# Substitutions in a minibinder against a YlxR domain-containing protein

The target was a YlxR domain-containing protein from Actinomycetes.

Target sequence: MRTCIGCRKRESAVDLLRIVARDRDAGDGSRIVVVVPDPRRRLPGRGAWLHPLSACLSQAVRRRAFGRALRVSGHLDISALEQYLENRHEHS

Starting binder: QIFNYKNILLEFKDEEGIYYALFIKDGDFYVGVIENGEPYRVKVDDESLEYMPEKIKEAYLKYKNQ

All structures and binding outcomes below were predicted by computer, not measured.

## Design 1

Changing binder Glu35 to Phe, Glu38 to Phe and Tyr51 to Arg gave a design that ranked worse than the starting reference. Glu35 had formed a salt bridge with target Arg42, and Tyr51 had rested against target Arg18 and Arg41. Swapping acids away and adding a cation near these arginines was plausibly unfavorable, but no reliable binding geometry emerged to check.

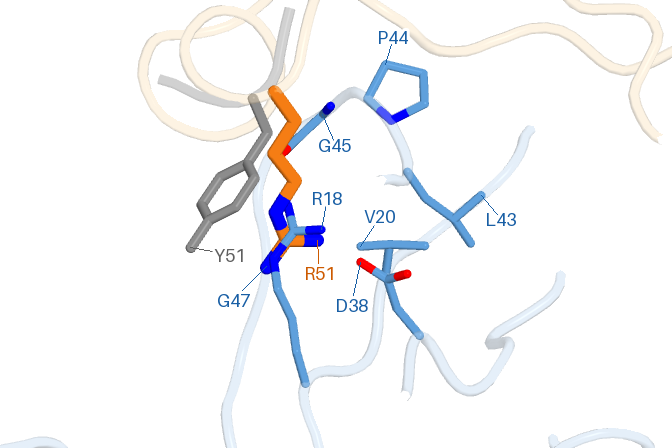
Tyr51 to Arg overlaid on the reference pose near target Arg18 and Pro44, with the old side chain gray, the new orange and target residues blue. Only one of the repeated predictions is pictured each time, with dashes for its possible hydrogen bonds; only those that persist from model to model count as bonds in the text.

## Design 2

Ser48 to Ile with Tyr51 to His came out behind in the prediction. Binder Ser48 had lain against target Gly45 and Arg46, where a branched side chain may fit poorly, and histidine offers less packing surface than tyrosine. The variant's placement was uncertain, leaving both explanations open.

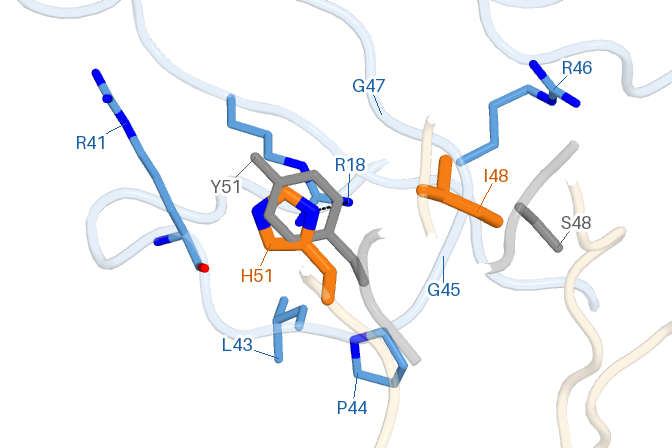
Ser48 to Ile and Tyr51 to His near target Arg18, Arg41, Gly45 and Arg46.

## Design 3

The predicted effect of Met52 to Glu alone was negative. This binder loop residue had packed against target Pro44, and the variant found no dependable pose. A carboxylate probably suited the nonpolar proline ring less well than methionine.

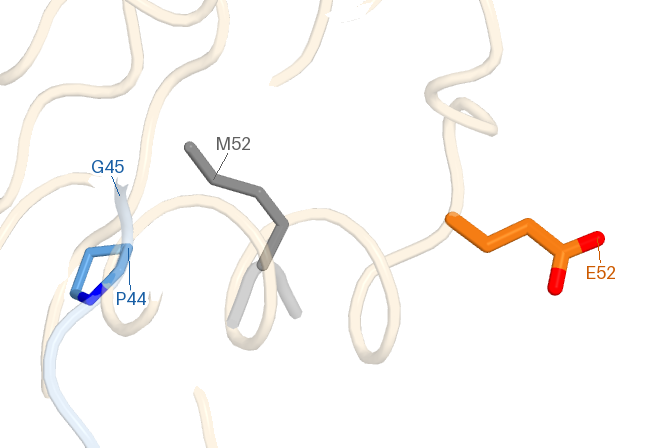
Met52 to Glu overlaid on the reference pose beside target Pro44 and Gly45.

## Design 4

With Lys43 to Leu and Lys57 to Arg, the design ranked far better and became the reference. Neither lysine had made a lasting target contact. Leu43, on the binder's fourth strand, now packed against target Arg71 and shared a backbone hydrogen bond with target Arg46, while Arg57 in the helix stayed unengaged.

The binder also shifted: its Arg41 traded a salt bridge with target Asp25 for one with Asp23, its Val42 met target Arg22, and its Glu47 lost bridges to target Arg46 and Arg71. Leucine, which removed a positive charge near arginines, was the likelier cause, though it was not tested alone.

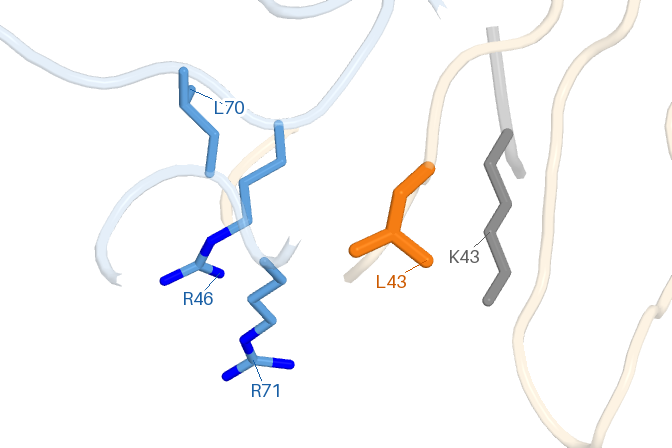
Lys43 to Leu beside target Arg46, Leu70 and Arg71.

## Design 5

Pro39 to Ser, Arg41 to Phe and Ser48 to Val together ranked far worse than the new reference. Binder Arg41 had held target Asp23 through both backbone and side chain, and phenylalanine cannot supply that salt bridge. Without a trustworthy pose, the blame could not be divided.

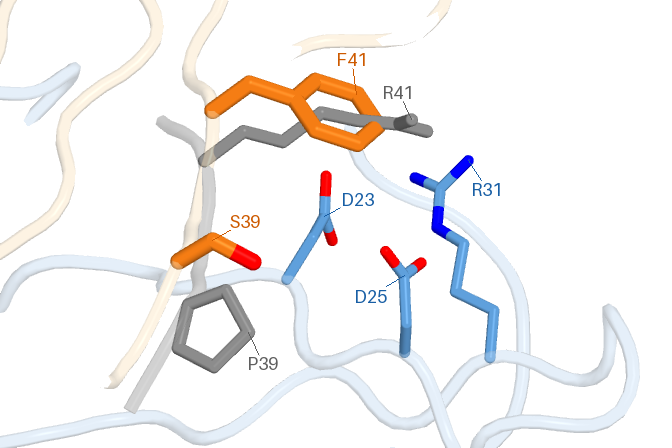
Arg41 to Phe and Pro39 to Ser with target Asp23, Asp25 and Arg31.

## Design 6

Combining Tyr30 to Gln, Glu35 to Gln and Glu38 to Leu had a strongly negative predicted effect. Binder Glu38 had formed a salt bridge with target Arg24, whereas Glu35 had only grazed the target and Tyr30 had no consistent partner. Losing negative charge may have mattered, but the new contacts were unresolved.

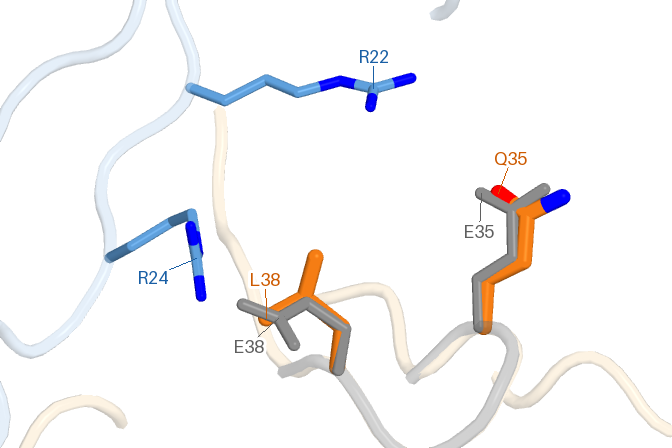
Glu38 to Leu and Glu35 to Gln overlaid on the reference pose near target Arg22 and Arg24.

## Design 7

Asp45 to Tyr plus Pro53 to Leu came out far behind in the prediction. Binder Asp45 had paired with target Arg46 and Arg71, a role neutral tyrosine cannot fill. Pro53 had only brushed target Pro44 but might have shaped the loop. The variant could not be placed reliably.

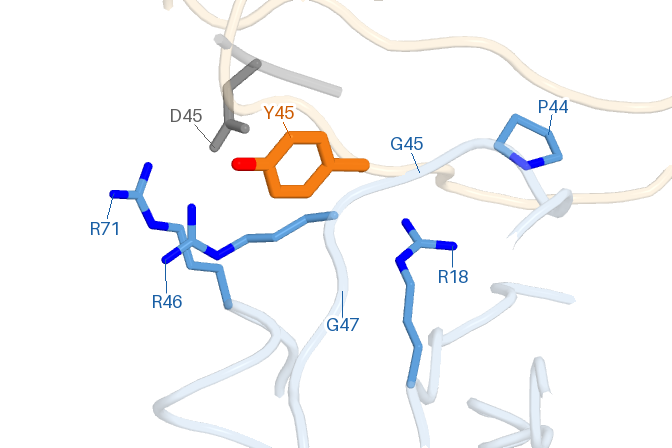
Asp45 to Tyr overlaid on the reference pose near target Arg46 and Arg71.

## Design 8

Ile2 to Pro and Glu58 to Lys left the ranking about unchanged and were not kept. Binder Ile2 had touched target Asp23, Arg24 and Asp25. Proline gave up those contacts, suggesting they were dispensable, and position 58 had no stable partner either way.

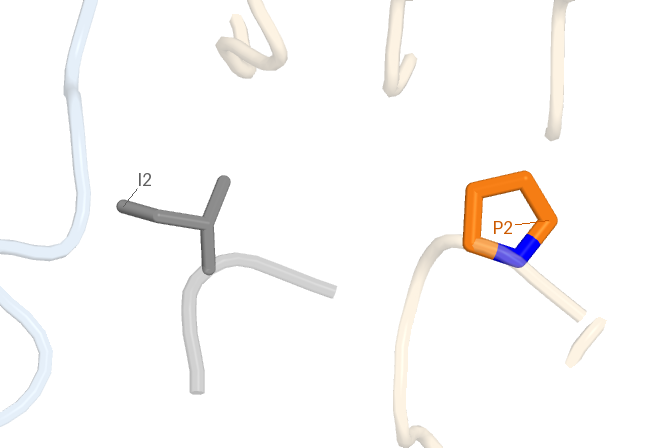
Ile2 to Pro, with the old binder overlaid on the new pose and no target residue near enough to draw.

## Design 9

A design carrying Tyr40 to Gln, Ser48 to Leu and Tyr51 to Gln ranked far worse. Binder Tyr40 had hydrogen-bonded to target Arg22 and packed against it and Arg24. Both tyrosines had offered flat rings to target arginines, which glutamine may replace poorly. Leucine could also have crowded target Gly45, though no credible pose showed this.

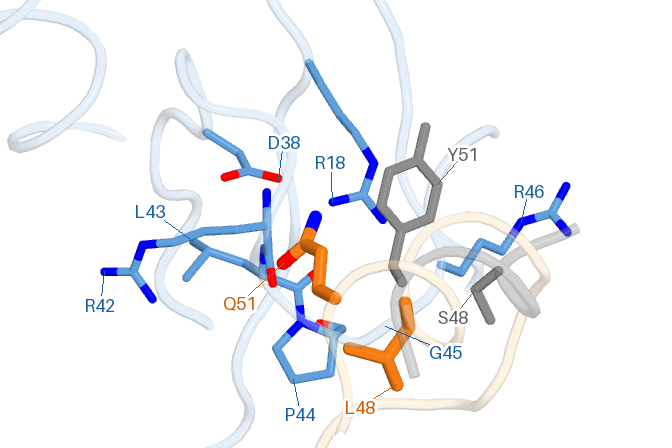
Tyr51 to Gln and Ser48 to Leu overlaid on the reference pose near target Arg18 and Gly45.

## Design 10

For Pro39 to Asp, Tyr40 to Gly and Asp45 to Asn, the predicted effect was negative. In a shifted pose, binder Asp39 gained a salt bridge to target Arg24, and binder Glu16 reached target Arg40 and Arg42. However, Gly40 scarcely met the target, Asn45 lost the aspartate's salt bridges, and binder Arg41 lost its bridge to target Asp23. The new charge pairs apparently did not repay those losses.

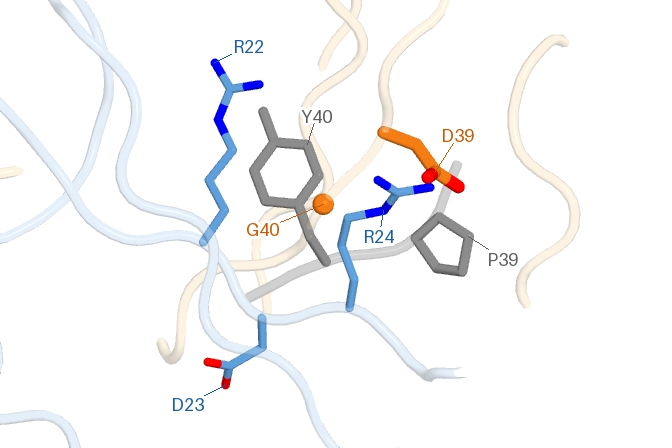
Tyr40 to Gly and Pro39 to Asp beside target Arg22, Asp23 and Arg24.

## Design 11

The single substitution Val31 to Leu came out ahead in the prediction and was carried forward. On the binder's third strand, valine had made no persistent contact, but leucine reached target Pro44, which binder Val42 no longer touched. The longer hydrophobic side chain probably covered the proline ring better.

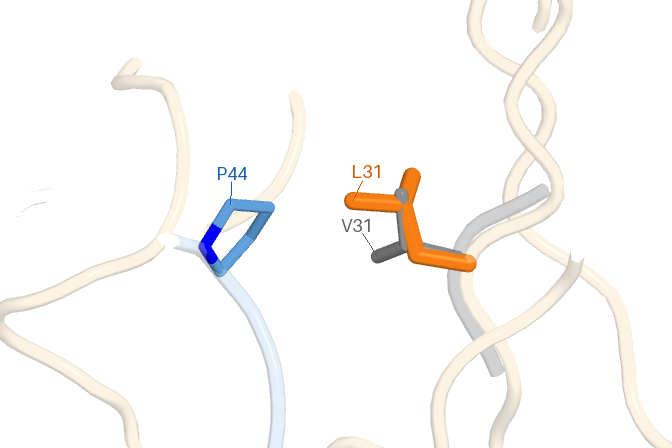
Val31 to Leu beside target Pro44.

## Design 12

Adding Phe12 to Leu, Lys25 to Glu and Val44 to Ile produced a design that ranked better and became the reference. Binder positions 12 and 25 stayed unengaged, Ile44 skimmed target Gly45 as valine had, and binder Ile2 stopped packing against target Arg24. These contacts did not explain the gain.

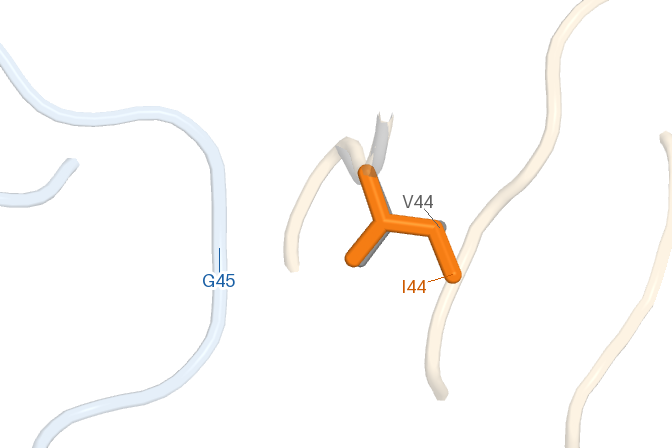
Val44 to Ile beside target Gly45.

## Design 13

Arg41 to Leu, Val42 to Ala and Asp45 to Leu came out far behind in the prediction. They removed the charges that had paired with target Asp23 and Arg46, and shortened a side chain lying against target Arg22 and Gly45. Any of these could have contributed, and no convincing complex was modelled.

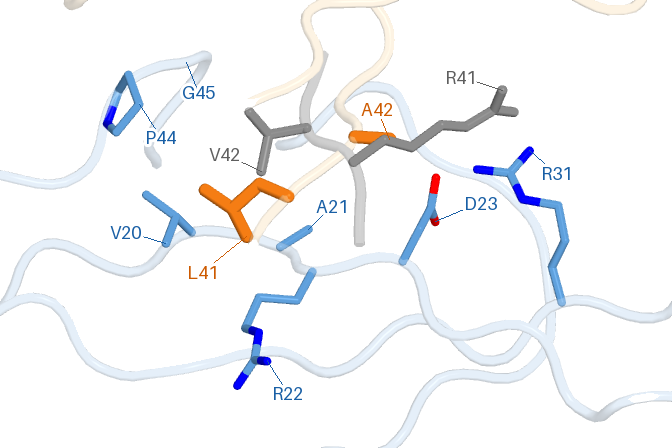
Arg41 to Leu and Val42 to Ala near target Arg22, Asp23 and Gly45.

## Design 14

The predicted effect of Glu47 to Gln was roughly neutral, so the reference stood. Glutamine packed less against target Gly47 but kept the hydrogen bond to its backbone. In this pose, the binder apparently needed no charge here.

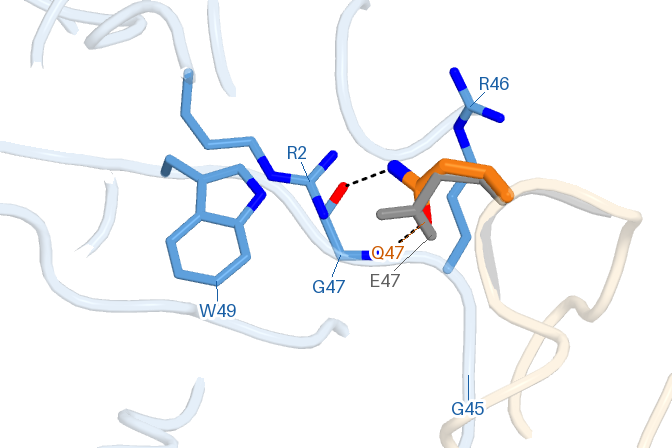
Glu47 to Gln near target Arg2, Arg46 and Gly47.

## Design 15

Asn4 to Pro with Glu16 to Asp ranked about level with the reference and was not adopted. Neither binder loop position held a regular target contact before or after, consistent with their tolerance.

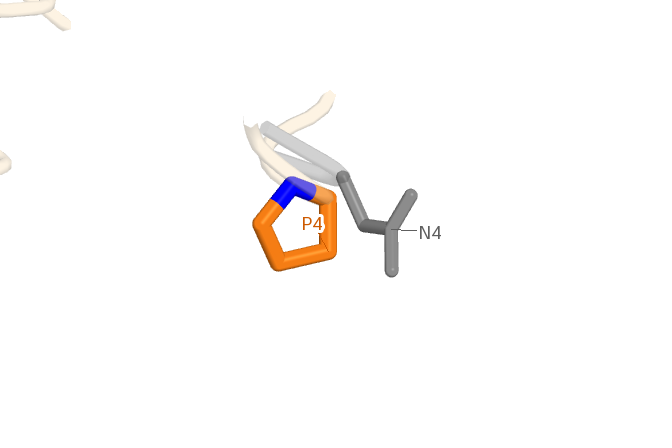
Asn4 to Pro, with no target residue close enough to show.

## Design 16

With Glu35 to Tyr and Arg41 to Tyr, the design ranked far worse. Binder Tyr41 kept the backbone bond to target Asp23 and added hydrogen bonds to target Asp25 and Arg31, but the salt bridge disappeared. Tyr35 lost a faint touch on target Arg22, and binder Glu47 exchanged its bond to target Gly47 for a bridge to Arg46. The charge pair with Asp23 may have outweighed the new contacts, although neither substitution was isolated.

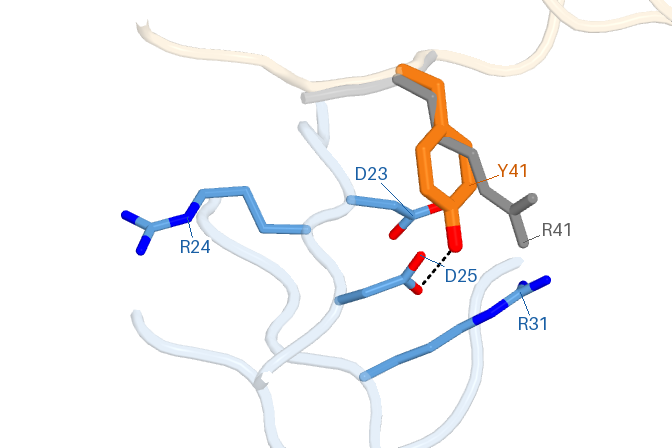
Arg41 to Tyr among target Asp23, Asp25 and Arg31.

## Design 17

The predicted effect of Tyr40 to Gln, Arg41 to His and Glu47 to Trp was strongly negative. The original binder residues had hydrogen-bonded to target Arg22, Asp23 and Gly47, respectively. Disturbing strand and loop together may have been too much, but the pose was too uncertain to tell.

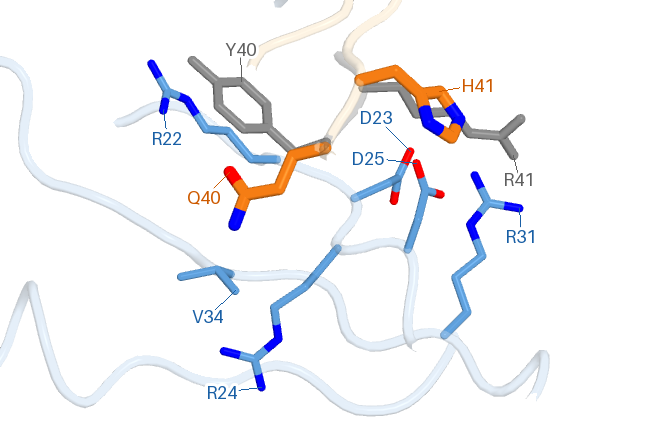
Arg41 to His and Tyr40 to Gln near target Arg22, Asp23 and Arg31.

## Design 18

Leu43 to Ala and Ser48 to Pro came out far behind in the prediction. Binder Ala43 kept the backbone bond to target Arg46 but no longer reached target Arg71. Pro48 leaned on target Arg18 instead of Gly45, and binder Glu47 lost its bond to target Gly47. Lost leucine packing, a distorted loop or both could explain the drop, despite a new salt bridge from binder Asp28 to target Arg71.

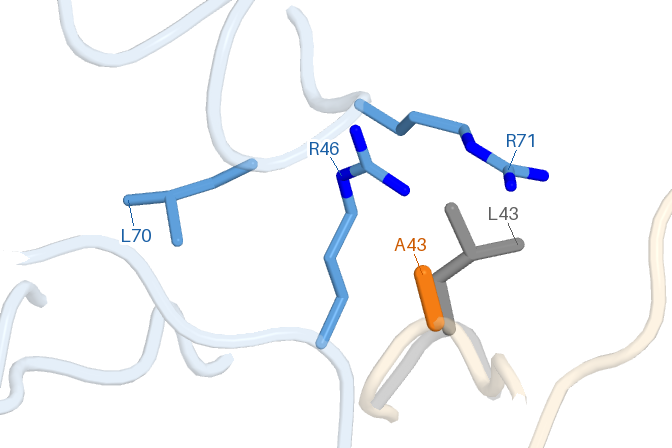
Leu43 to Ala beside target Arg46, Leu70 and Arg71.

## What the predictions favored

Design 12 was the overall best and ranked far better than the start. It carried Phe12 to Leu, Lys25 to Glu, Val31 to Leu, Lys43 to Leu, Val44 to Ile and Lys57 to Arg.

Final binder: QIFNYKNILLELKDEEGIYYALFIEDGDFYLGVIENGEPYRVLIDDESLEYMPEKIREAYLKYKNQ

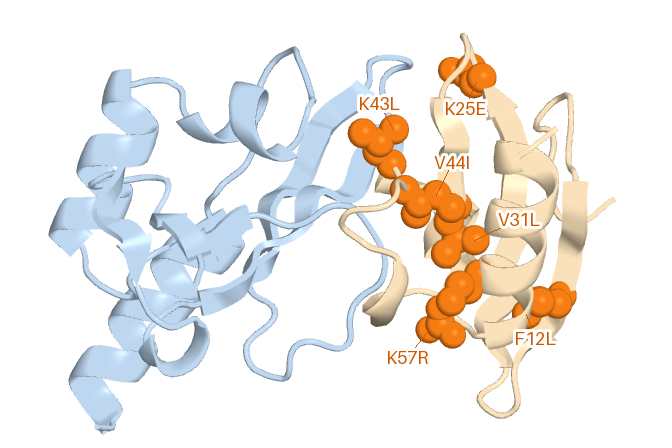
The final complex, with the target pale blue, the binder pale orange and side chains differing from the start as orange spheres.

The predictions favored a binder strand anchored by backbone hydrogen bonds from positions 41 and 43 to target Asp23 and Arg46. Along it sat an aromatic Tyr40 and a nonpolar Val42 against target Arg22, a positive Arg41 paired with target Asp23, and a hydrophobic Leu43 against target Arg71. Near target Pro44, single substitutions supported nonpolar side chains: leucine over valine at binder position 31, and methionine over glutamate at 52 in the starting pose.

In the binder loop, the favored pattern was an acid at 45 for target Arg46, a hydrogen-bonding side chain at 47, a small serine at 48, and tyrosine at 51 against target Arg18 and Arg41.

The changes to avoid, judging from combined substitutions, were removing either interface tyrosine, neutralizing Asp45, shrinking Leu43 and enlarging Ser48. Even against this arginine-rich surface, every design that replaced the binder's own Arg41 ranked far worse.